User: The target is the HalOD1 output domain-containing protein from Haloarculaceae.

Target sequence: MASESSRTPGGASGLDRADPGDVIEDVAQVEDGRTLYIAHHDVEEDGLTVTLSLALAAAADSSPTEFLPRFQEYVDPDALDRMFRPQPNGDLRKGGPFQLSIEEYDVEIFNTGRIEIRE

Starting nanobody, numbered sequentially along the chain: QVQLQESGGGLVQPGGSLRLSCAASGRIDYNLFMSWFRQAPGKEREFVAVALAGIGLKFYADSVQGRFTVSRDDAKNTVYLQMNSLKPEDTAVYYCAIGDDFFDEDEYDYWGQGTQVTVSS

Modelled complex:
């Protein structure tokens, strides 16, 4: 009978640093010369602020732990997450997008979960 | 307890502008939503715009996007609604409200008495 083997190889051969840009789905140059970063938050889950912070950190070429305190100067993360908490009936929110400016970044957050960051 | 007082309503021609003010007695925490709602005669009250306390975050109903701007003067504890390119459809009583969850009108704990805006054709 063949045995199953589950073995984690020694990690030395494949060590890679986590990339803050893992949340960025696309990067484009828009016609005015600014860079557009695109990310998505799953509207059926909490954690918009985490996704947004990771995306902004990637756009700023900064670590998320360094960026979070700067983000909190503009908005309480818990308040922002409450705005995007899943609704019990699943309906999409009407209106939008949410618009905010954080440092040099203009951010739009759509009711589909799409996040657009322009530097 | 917070009390809200709206002002700045009036009669204006189509295409005109008005600036509404909502002064709050007491402190507005940056964790609180301040919203504008409106109610036309015979219609349900509808959301217009919201500003989260602090800087930068704003959200508008589709019907006013691009024409209305919400802003805030923290030193005066006052929130404004700049209404440009007004249309007869904007005729309504405008209310200011403060709450901690803008998705649910029932979650707004403080409401003003309203100010009338009339856009005559």
């Amino acid at each position: 009978m063949a045995s199953e083997s589950s073995r984690t190889p020694g990690g030395a051969s494949g060590l890679d640093r986590a990339d803050p840009g893992d949340v960025i789905e696309d990067v484009a140059q828009v016609e005015d010369g600014r860079t557009l970063y695109i990310a998505h938050h799953d509207v059926e889950e909490d954690g918009l602020t985490v996704t947004l912070s990771l995306a902004l950190a990637a756009a700023a070429d900064s670590s998320p732990t360094e960026f979070l305190p700067r983000f909190q100067e503009y908005v309480d993360p818990d308040a922002l997450d409450r705005m995007f908490r899943p609704q019990p009936n699943g309906d999409l929110r009407k209106g939008g997008p949410f618009q905010l400016s954080i440092e040099e970044y203009d951010v739009e957050i759509f009711n589909t979960g799409r996040i657009e960051i322009r530097e | 307890q917070v009390q809200l007082q709206e002002s700045g309503g009036g009669l204006v021609q189509p295409g005109g502008s008005l600036r509404l003010s909502c002064a709050a007695s007491g402190r507005i925490d940056y964790n609180l939503f301040m919203s504008w709602f409106r109610q036309a005669p015979g219609k349900e009250r509808e959301f217009v715009a919201v500003a989260l306390a602090g800087i930068g975050l704003k959200f508008y109903a589709d019907s006013v996007q691009g024409r209305f701007t919400v802003s805030r003067d923290d030193a005066k504890n006052t929130v404004y609604l700049q209404m440009n390119s007004l249309k007869p459809e904007d005729t309504a009583v405008y209310y200011c409200a403060i709450g901690d969850d803008f998705f649910d009108e029932d979650e707004y704990d403080y409401w003003g008495q309203g100010t009338q805006v009339t856009v005559s054709s």

Advisor: All structures and binding outcomes here are computed predictions, not measurements.

User: The first candidate is F102W. The binder's Phe102, in CDR3, rests against the target's Met83 and Phe98. What is your best estimate: does it strengthen, weaken or preserve binding?

Advisor: Weakens, by this estimate. The variant cannot be placed reliably on the target, perhaps because tryptophan's larger ring fits this hydrophobic spot poorly. The starting design remains the reference.

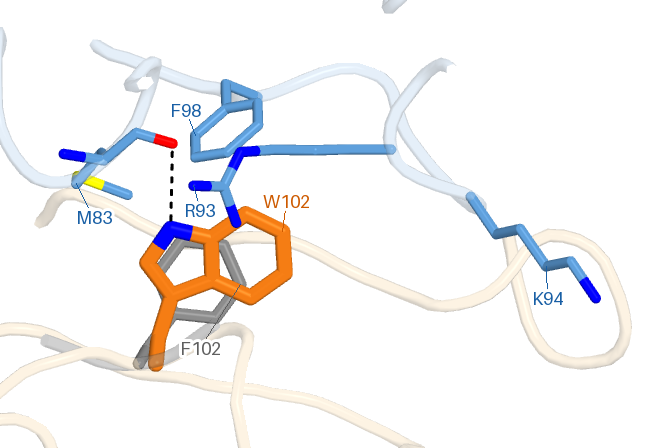
F102W beside target Met83, Arg93 and Phe98, with the old side chain gray, the new one orange and target residues blue. These views use one predicted model apiece and draw its polar contacts as dashes; a bond that most other predictions lack is treated as absent in the text.

User: Next, K58R accompanies F102W. The binder's Lys58, in CDR2, makes a backbone-to-backbone hydrogen bond with target Gln99. Is the pair likely to harm binding?

Advisor: Yes, likely harmful. Again no dependable pose emerges. F102W alone is already unfavorable, so this says little about arginine.

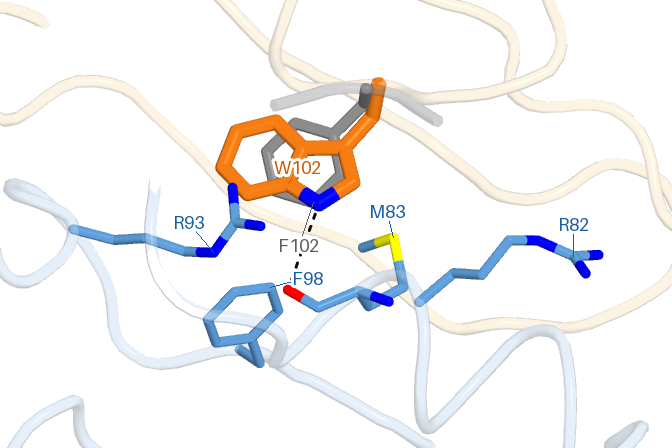
F102W near target Arg82, Met83, Arg93 and Phe98.

User: Consider I55G with F103V. Ile55 in CDR2 contacts target Tyr74, and Phe103 in CDR3 meets target Arg82, Met83 and Arg93. Is this a predicted improvement or regression?

Advisor: A predicted improvement, and the new reference. Gly55 has no lasting target contact, while Val103 touches target Pro88. Less bulk may let the loops settle better, but neither edit can be credited separately.

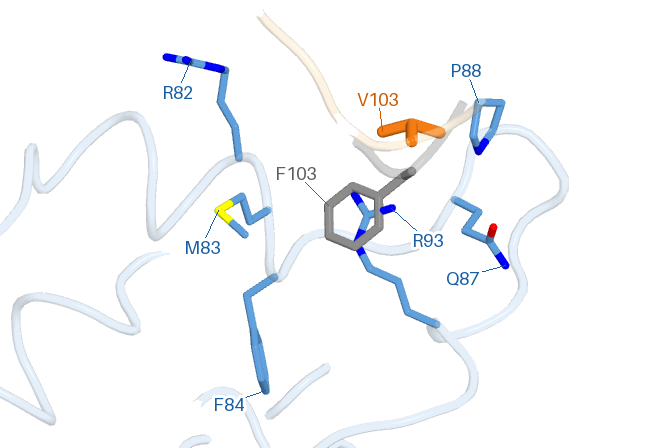
F103V near target Arg82, Met83, Pro88 and Arg93.

User: On this reference, the binder's Phe102 touches target Met83, Arg93 and Phe98. Would you estimate that F102W now strengthens, weakens or preserves binding?

Advisor: Weakens, by this estimate. The placement is uncertain once more, so shrinking the neighboring residue apparently does not make room for tryptophan.

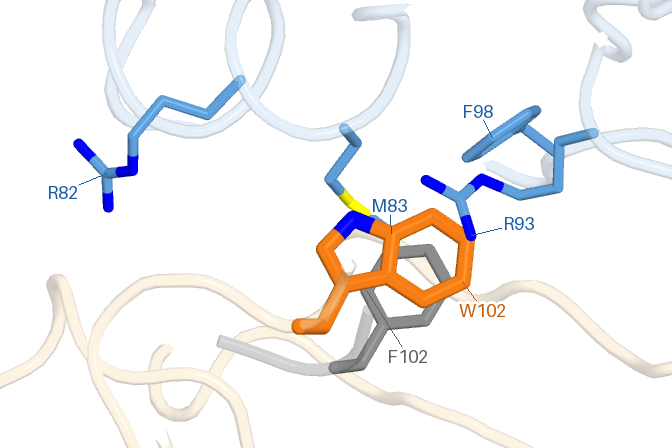
F102W among target Arg82, Met83, Arg93 and Phe98.

User: What about N31D with F102L? Asn31 in CDR1 grazes target Asp76, and Phe102 has the same partners. Likely harmful?

Advisor: Yes, likely very harmful, with no trustworthy pose. Aspartate may be repelled by target Asp76, and leucine lacks phenylalanine's flat ring. Either or both could be responsible.

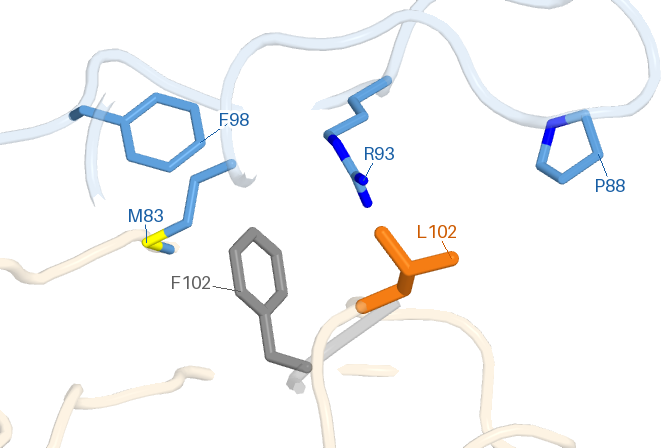
F102L near target Met83, Pro88, Arg93 and Phe98.

User: G56Q changes a CDR2 glycine that only brushes target Tyr74, Gln99, Leu100 and Ser101. Is it a predicted improvement or regression over the reference?

Advisor: A predicted improvement, so it carries forward. Gln56 lies against target Tyr74 and forms a backbone-to-backbone hydrogen bond with target Ser101. Replacing flexible glycine plausibly steadies the loop along the target's strand while adding contact surface.

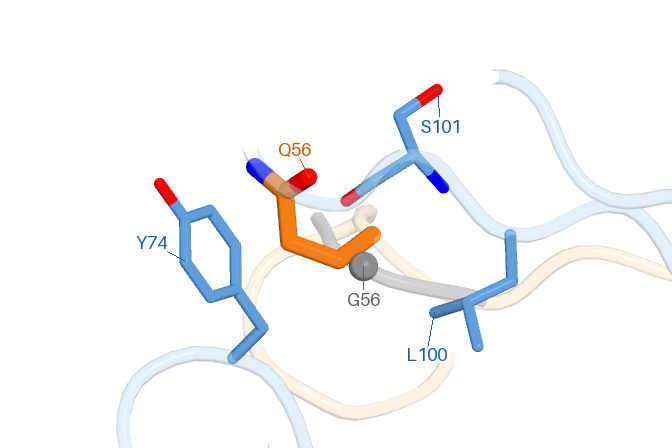
G56Q with target Tyr74, Leu100 and Ser101.

User: Now A53I with F102I. Ala53 in CDR2 touches target Val75, and Phe102 touches target Met83 and Arg93. Does your estimate have binding strengthened, weakened or preserved?

Advisor: Weakened, by this estimate. Ile102 retains both partners and adds target Phe98, but Ile53 loses steady contact. Position 53 may be too cramped for a branched side chain, though the edits' effects cannot be separated.

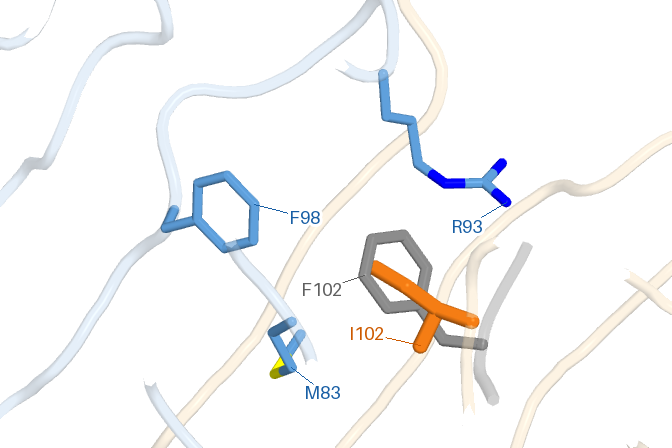
F102I with target Met83, Arg93 and Phe98.

User: Y30W and F33H both alter CDR1. Tyr30 hydrogen-bonds to the backbone of target Tyr74, and Phe33 leans on target Met83. Are they likely to hurt binding?

Advisor: Yes, likely by a large margin, and no convincing complex is predicted. Tryptophan lacks tyrosine's hydroxyl, and histidine is a more polar partner for methionine. Either change might explain the loss.

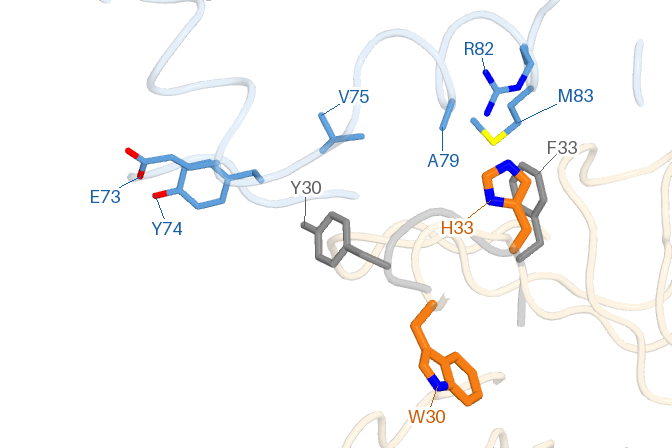
F33H and Y30W near target Tyr74, Val75, Ala79 and Met83.

User: The binder's Phe59, in CDR2, lies along target Arg93, Gly95, Gly96, Pro97 and Phe98. Would F59Y be an improvement or a regression in predicted binding?

Advisor: A predicted regression. Tyr59 keeps most partners, trades Arg93 for Met83, and hydrogen-bonds to the backbone of target Lys94 and Gly95. These contacts don't explain the decline, though partly burying a hydroxyl may cost more than it returns.

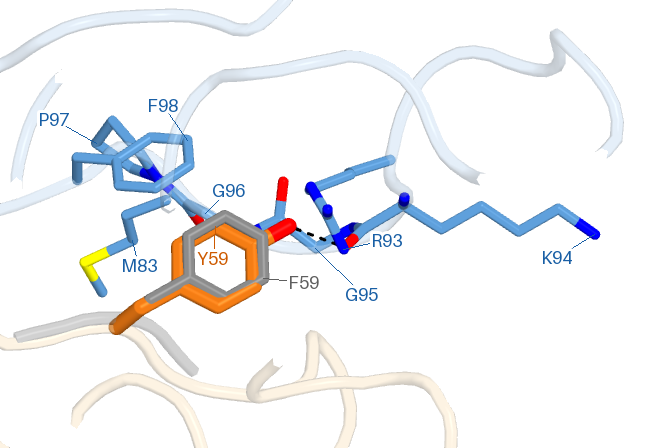
F59Y with target Met83 and the stretch from Arg93 to Phe98.

User: Take K58F with F102R. Lys58 has its backbone bond to target Gln99, and Phe102 contacts target Met83 and Arg93. Stronger, weaker or unchanged, by your estimate?

Advisor: Much weaker, by this estimate, with no reliable placement. Arg102 would put positive charge beside target Arg93, and Phe58 would bring a rigid hydrophobic ring to a polar position. Their shares of the loss are unknown.

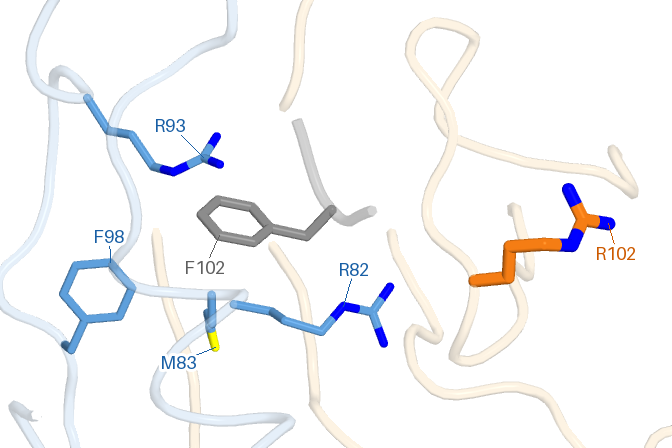
F102R laid onto the earlier design's pose, near target Arg82, Met83, Arg93 and Phe98.

User: Another candidate combines K58R and D101E. Lys58 still bonds to target Gln99, while Asp101 in CDR3 just reaches target Arg93. Is this likely to be harmful?

Advisor: No, likely beneficial, and it becomes the reference. Arg58 keeps the backbone bond and adds a hydrogen bond to target Ser101, while Glu101 skims target Arg82. Elsewhere, the binder's Asp62 loses its hydrogen bond to target Gly95, and its Val103 leaves target Arg93. Arginine's longer reach may help, but neither edit is isolated.

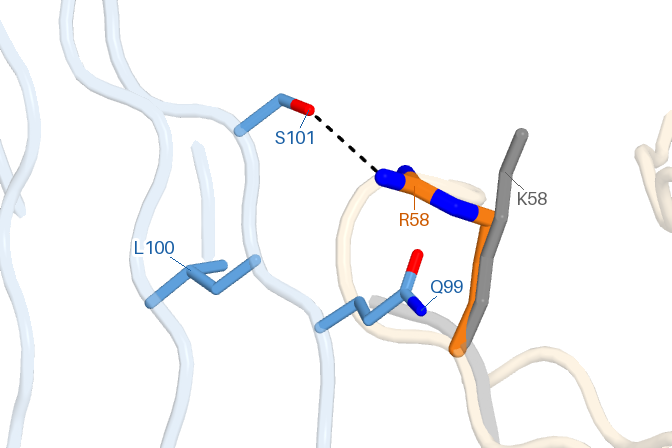
K58R with target Gln99, Leu100 and Ser101.

User: Leu52 in CDR2 sits against target Ala79. Is L52M predicted to be an improvement or a regression?

Advisor: Neither; it is predicted to perform on par, so the reference keeps leucine. Met52 contacts target Val75 instead, and the binder's Arg58 gains contact with target Gln99. One similarly sized hydrophobic side chain seems able to stand in for another here.

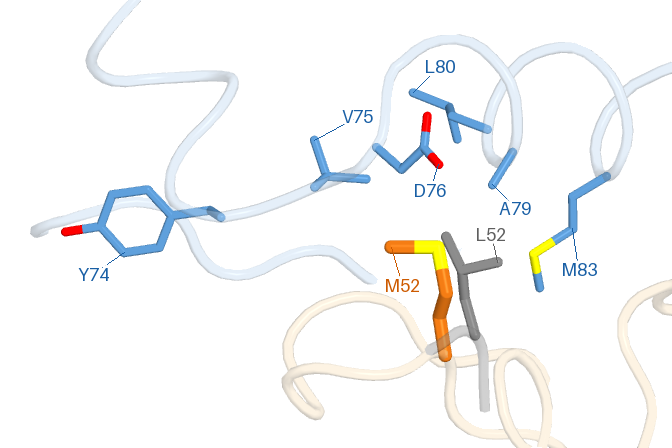
L52M near target Val75, Asp76, Ala79 and Leu80.

User: Next are F59M and F102N. Phe59 covers target Arg93 through Phe98. Phe102 touches target Met83 and Arg93, with a backbone hydrogen bond to the latter. What is your estimate for binding?

Advisor: Greatly weakened, by this estimate. Met59 retains only target Phe98, and Asn102 merely grazes target Arg82. The binder's Leu52 and Val103 pick up target Met83, while its Leu57 loses target Leu80. Removing both rings probably strips away too much hydrophobic contact.

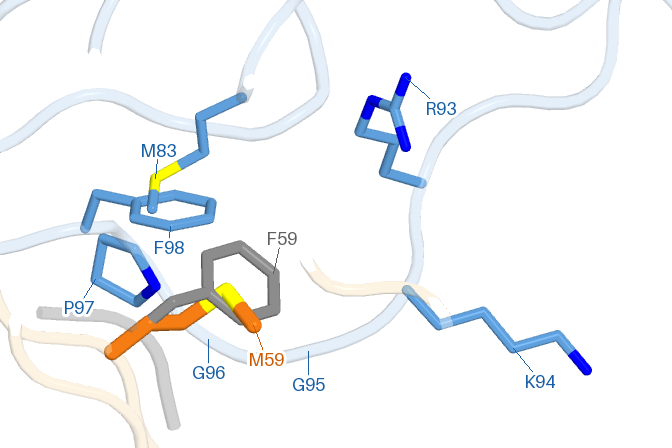
F59M with target Met83 and Arg93 through Phe98.

User: The binder's Gln56 touches target Tyr74 and shares a backbone bond with target Ser101. Is Q56N likely to harm binding?

Advisor: No, likely beneficial, making it the reference. Asn56 keeps both interactions and adds a hydrogen bond to the backbone of target Tyr74. The shorter side chain seems to position its amide better.

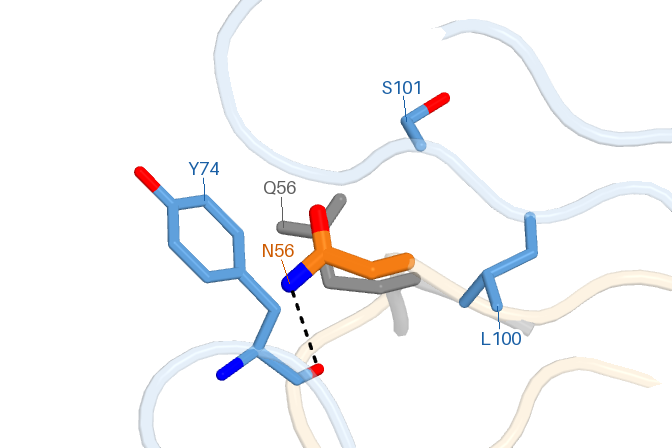
Q56N with target Tyr74, Leu100 and Ser101.

User: The binder's Arg58 hydrogen-bonds to target Ser101 and, backbone to backbone, to target Gln99. Is R58P a predicted improvement or regression?

Advisor: A large predicted regression, without a credible pose. Proline has no backbone NH and suits strand pairing poorly, so it probably disrupts the link to Gln99. It also cannot replace arginine's side-chain bond.

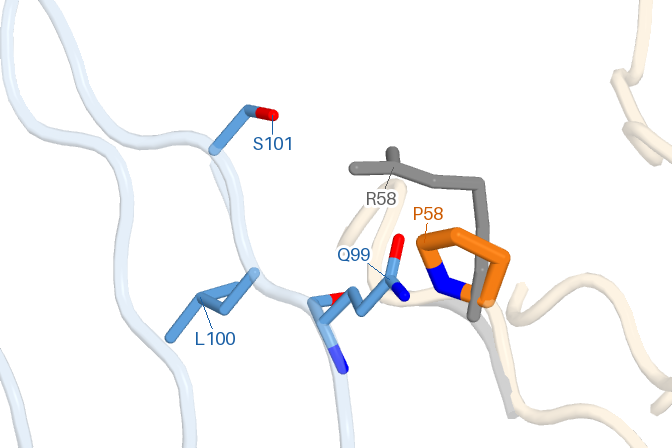
R58P laid onto the earlier design's pose, beside target Gln99, Leu100 and Ser101.

User: With the binder's Leu52 against target Ala79, would you estimate that L52R strengthens, weakens or preserves binding?

Advisor: Weakens it sharply, by this estimate, and the pose becomes uncertain. Since methionine is tolerated, the likely problem is a long, charged side chain in a hydrophobic spot.

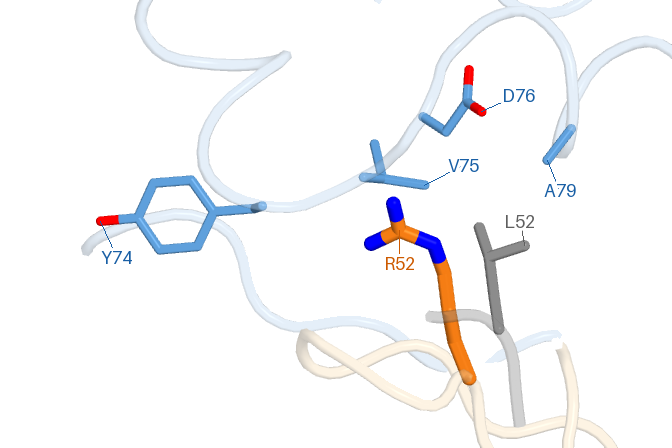
L52R near target Tyr74, Val75, Asp76 and Ala79.

User: Which design comes out best overall?

Advisor: The Q56N candidate, carrying I55G, G56N, K58R, D101E and F103V relative to the start. Its predicted binding is far better than the starting design's, though its modelled interface is only moderately certain.

Final sequence: QVQLQESGGGLVQPGGSLRLSCAASGRIDYNLFMSWFRQAPGKEREFVAVALAGGNLRFYADSVQGRFTVSRDDAKNTVYLQMNSLKPEDTAVYYCAIGDEFVDEDEYDYWGQGTQVTVSS

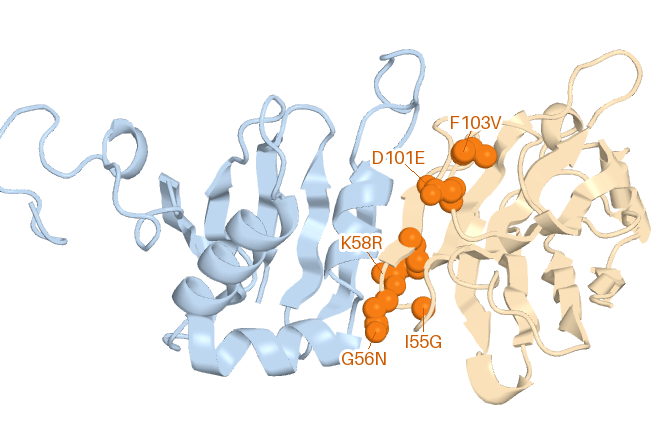
The whole final complex, with the target pale blue, the binder pale orange and side chains that differ from the start as orange spheres.

User: What does this target want from a binder?

Advisor: The predictions favor hydrophobic cover around target Met83 and Phe98. The binder's Phe33, Leu57, Phe59 and Phe102 all meet Met83, with Leu57 and Phe59 also reaching Phe98. Nearby, its Leu32 and Leu52 cover target Ala79, and methionine serves about as well at 52.

They also favor backbone pairing, with binder positions 56, 58 and 60 bonded to target Ser101, Gln99 and Gly96. Position 56 prefers an amide, with asparagine ahead of glutamine. Arg58 adds a bond to target Ser101, and the binder's Asp104 bonds to target Gln87. Arg58 with Glu101, and Gly55 with Val103, are supported only as pairs.

The predictions argue against arginine at binder position 52, proline at 58, tyrosine at 59 and tryptophan at 102. Every candidate replacing Phe102 fares worse, although only tryptophan is tested alone, so keeping that phenylalanine is the favored choice.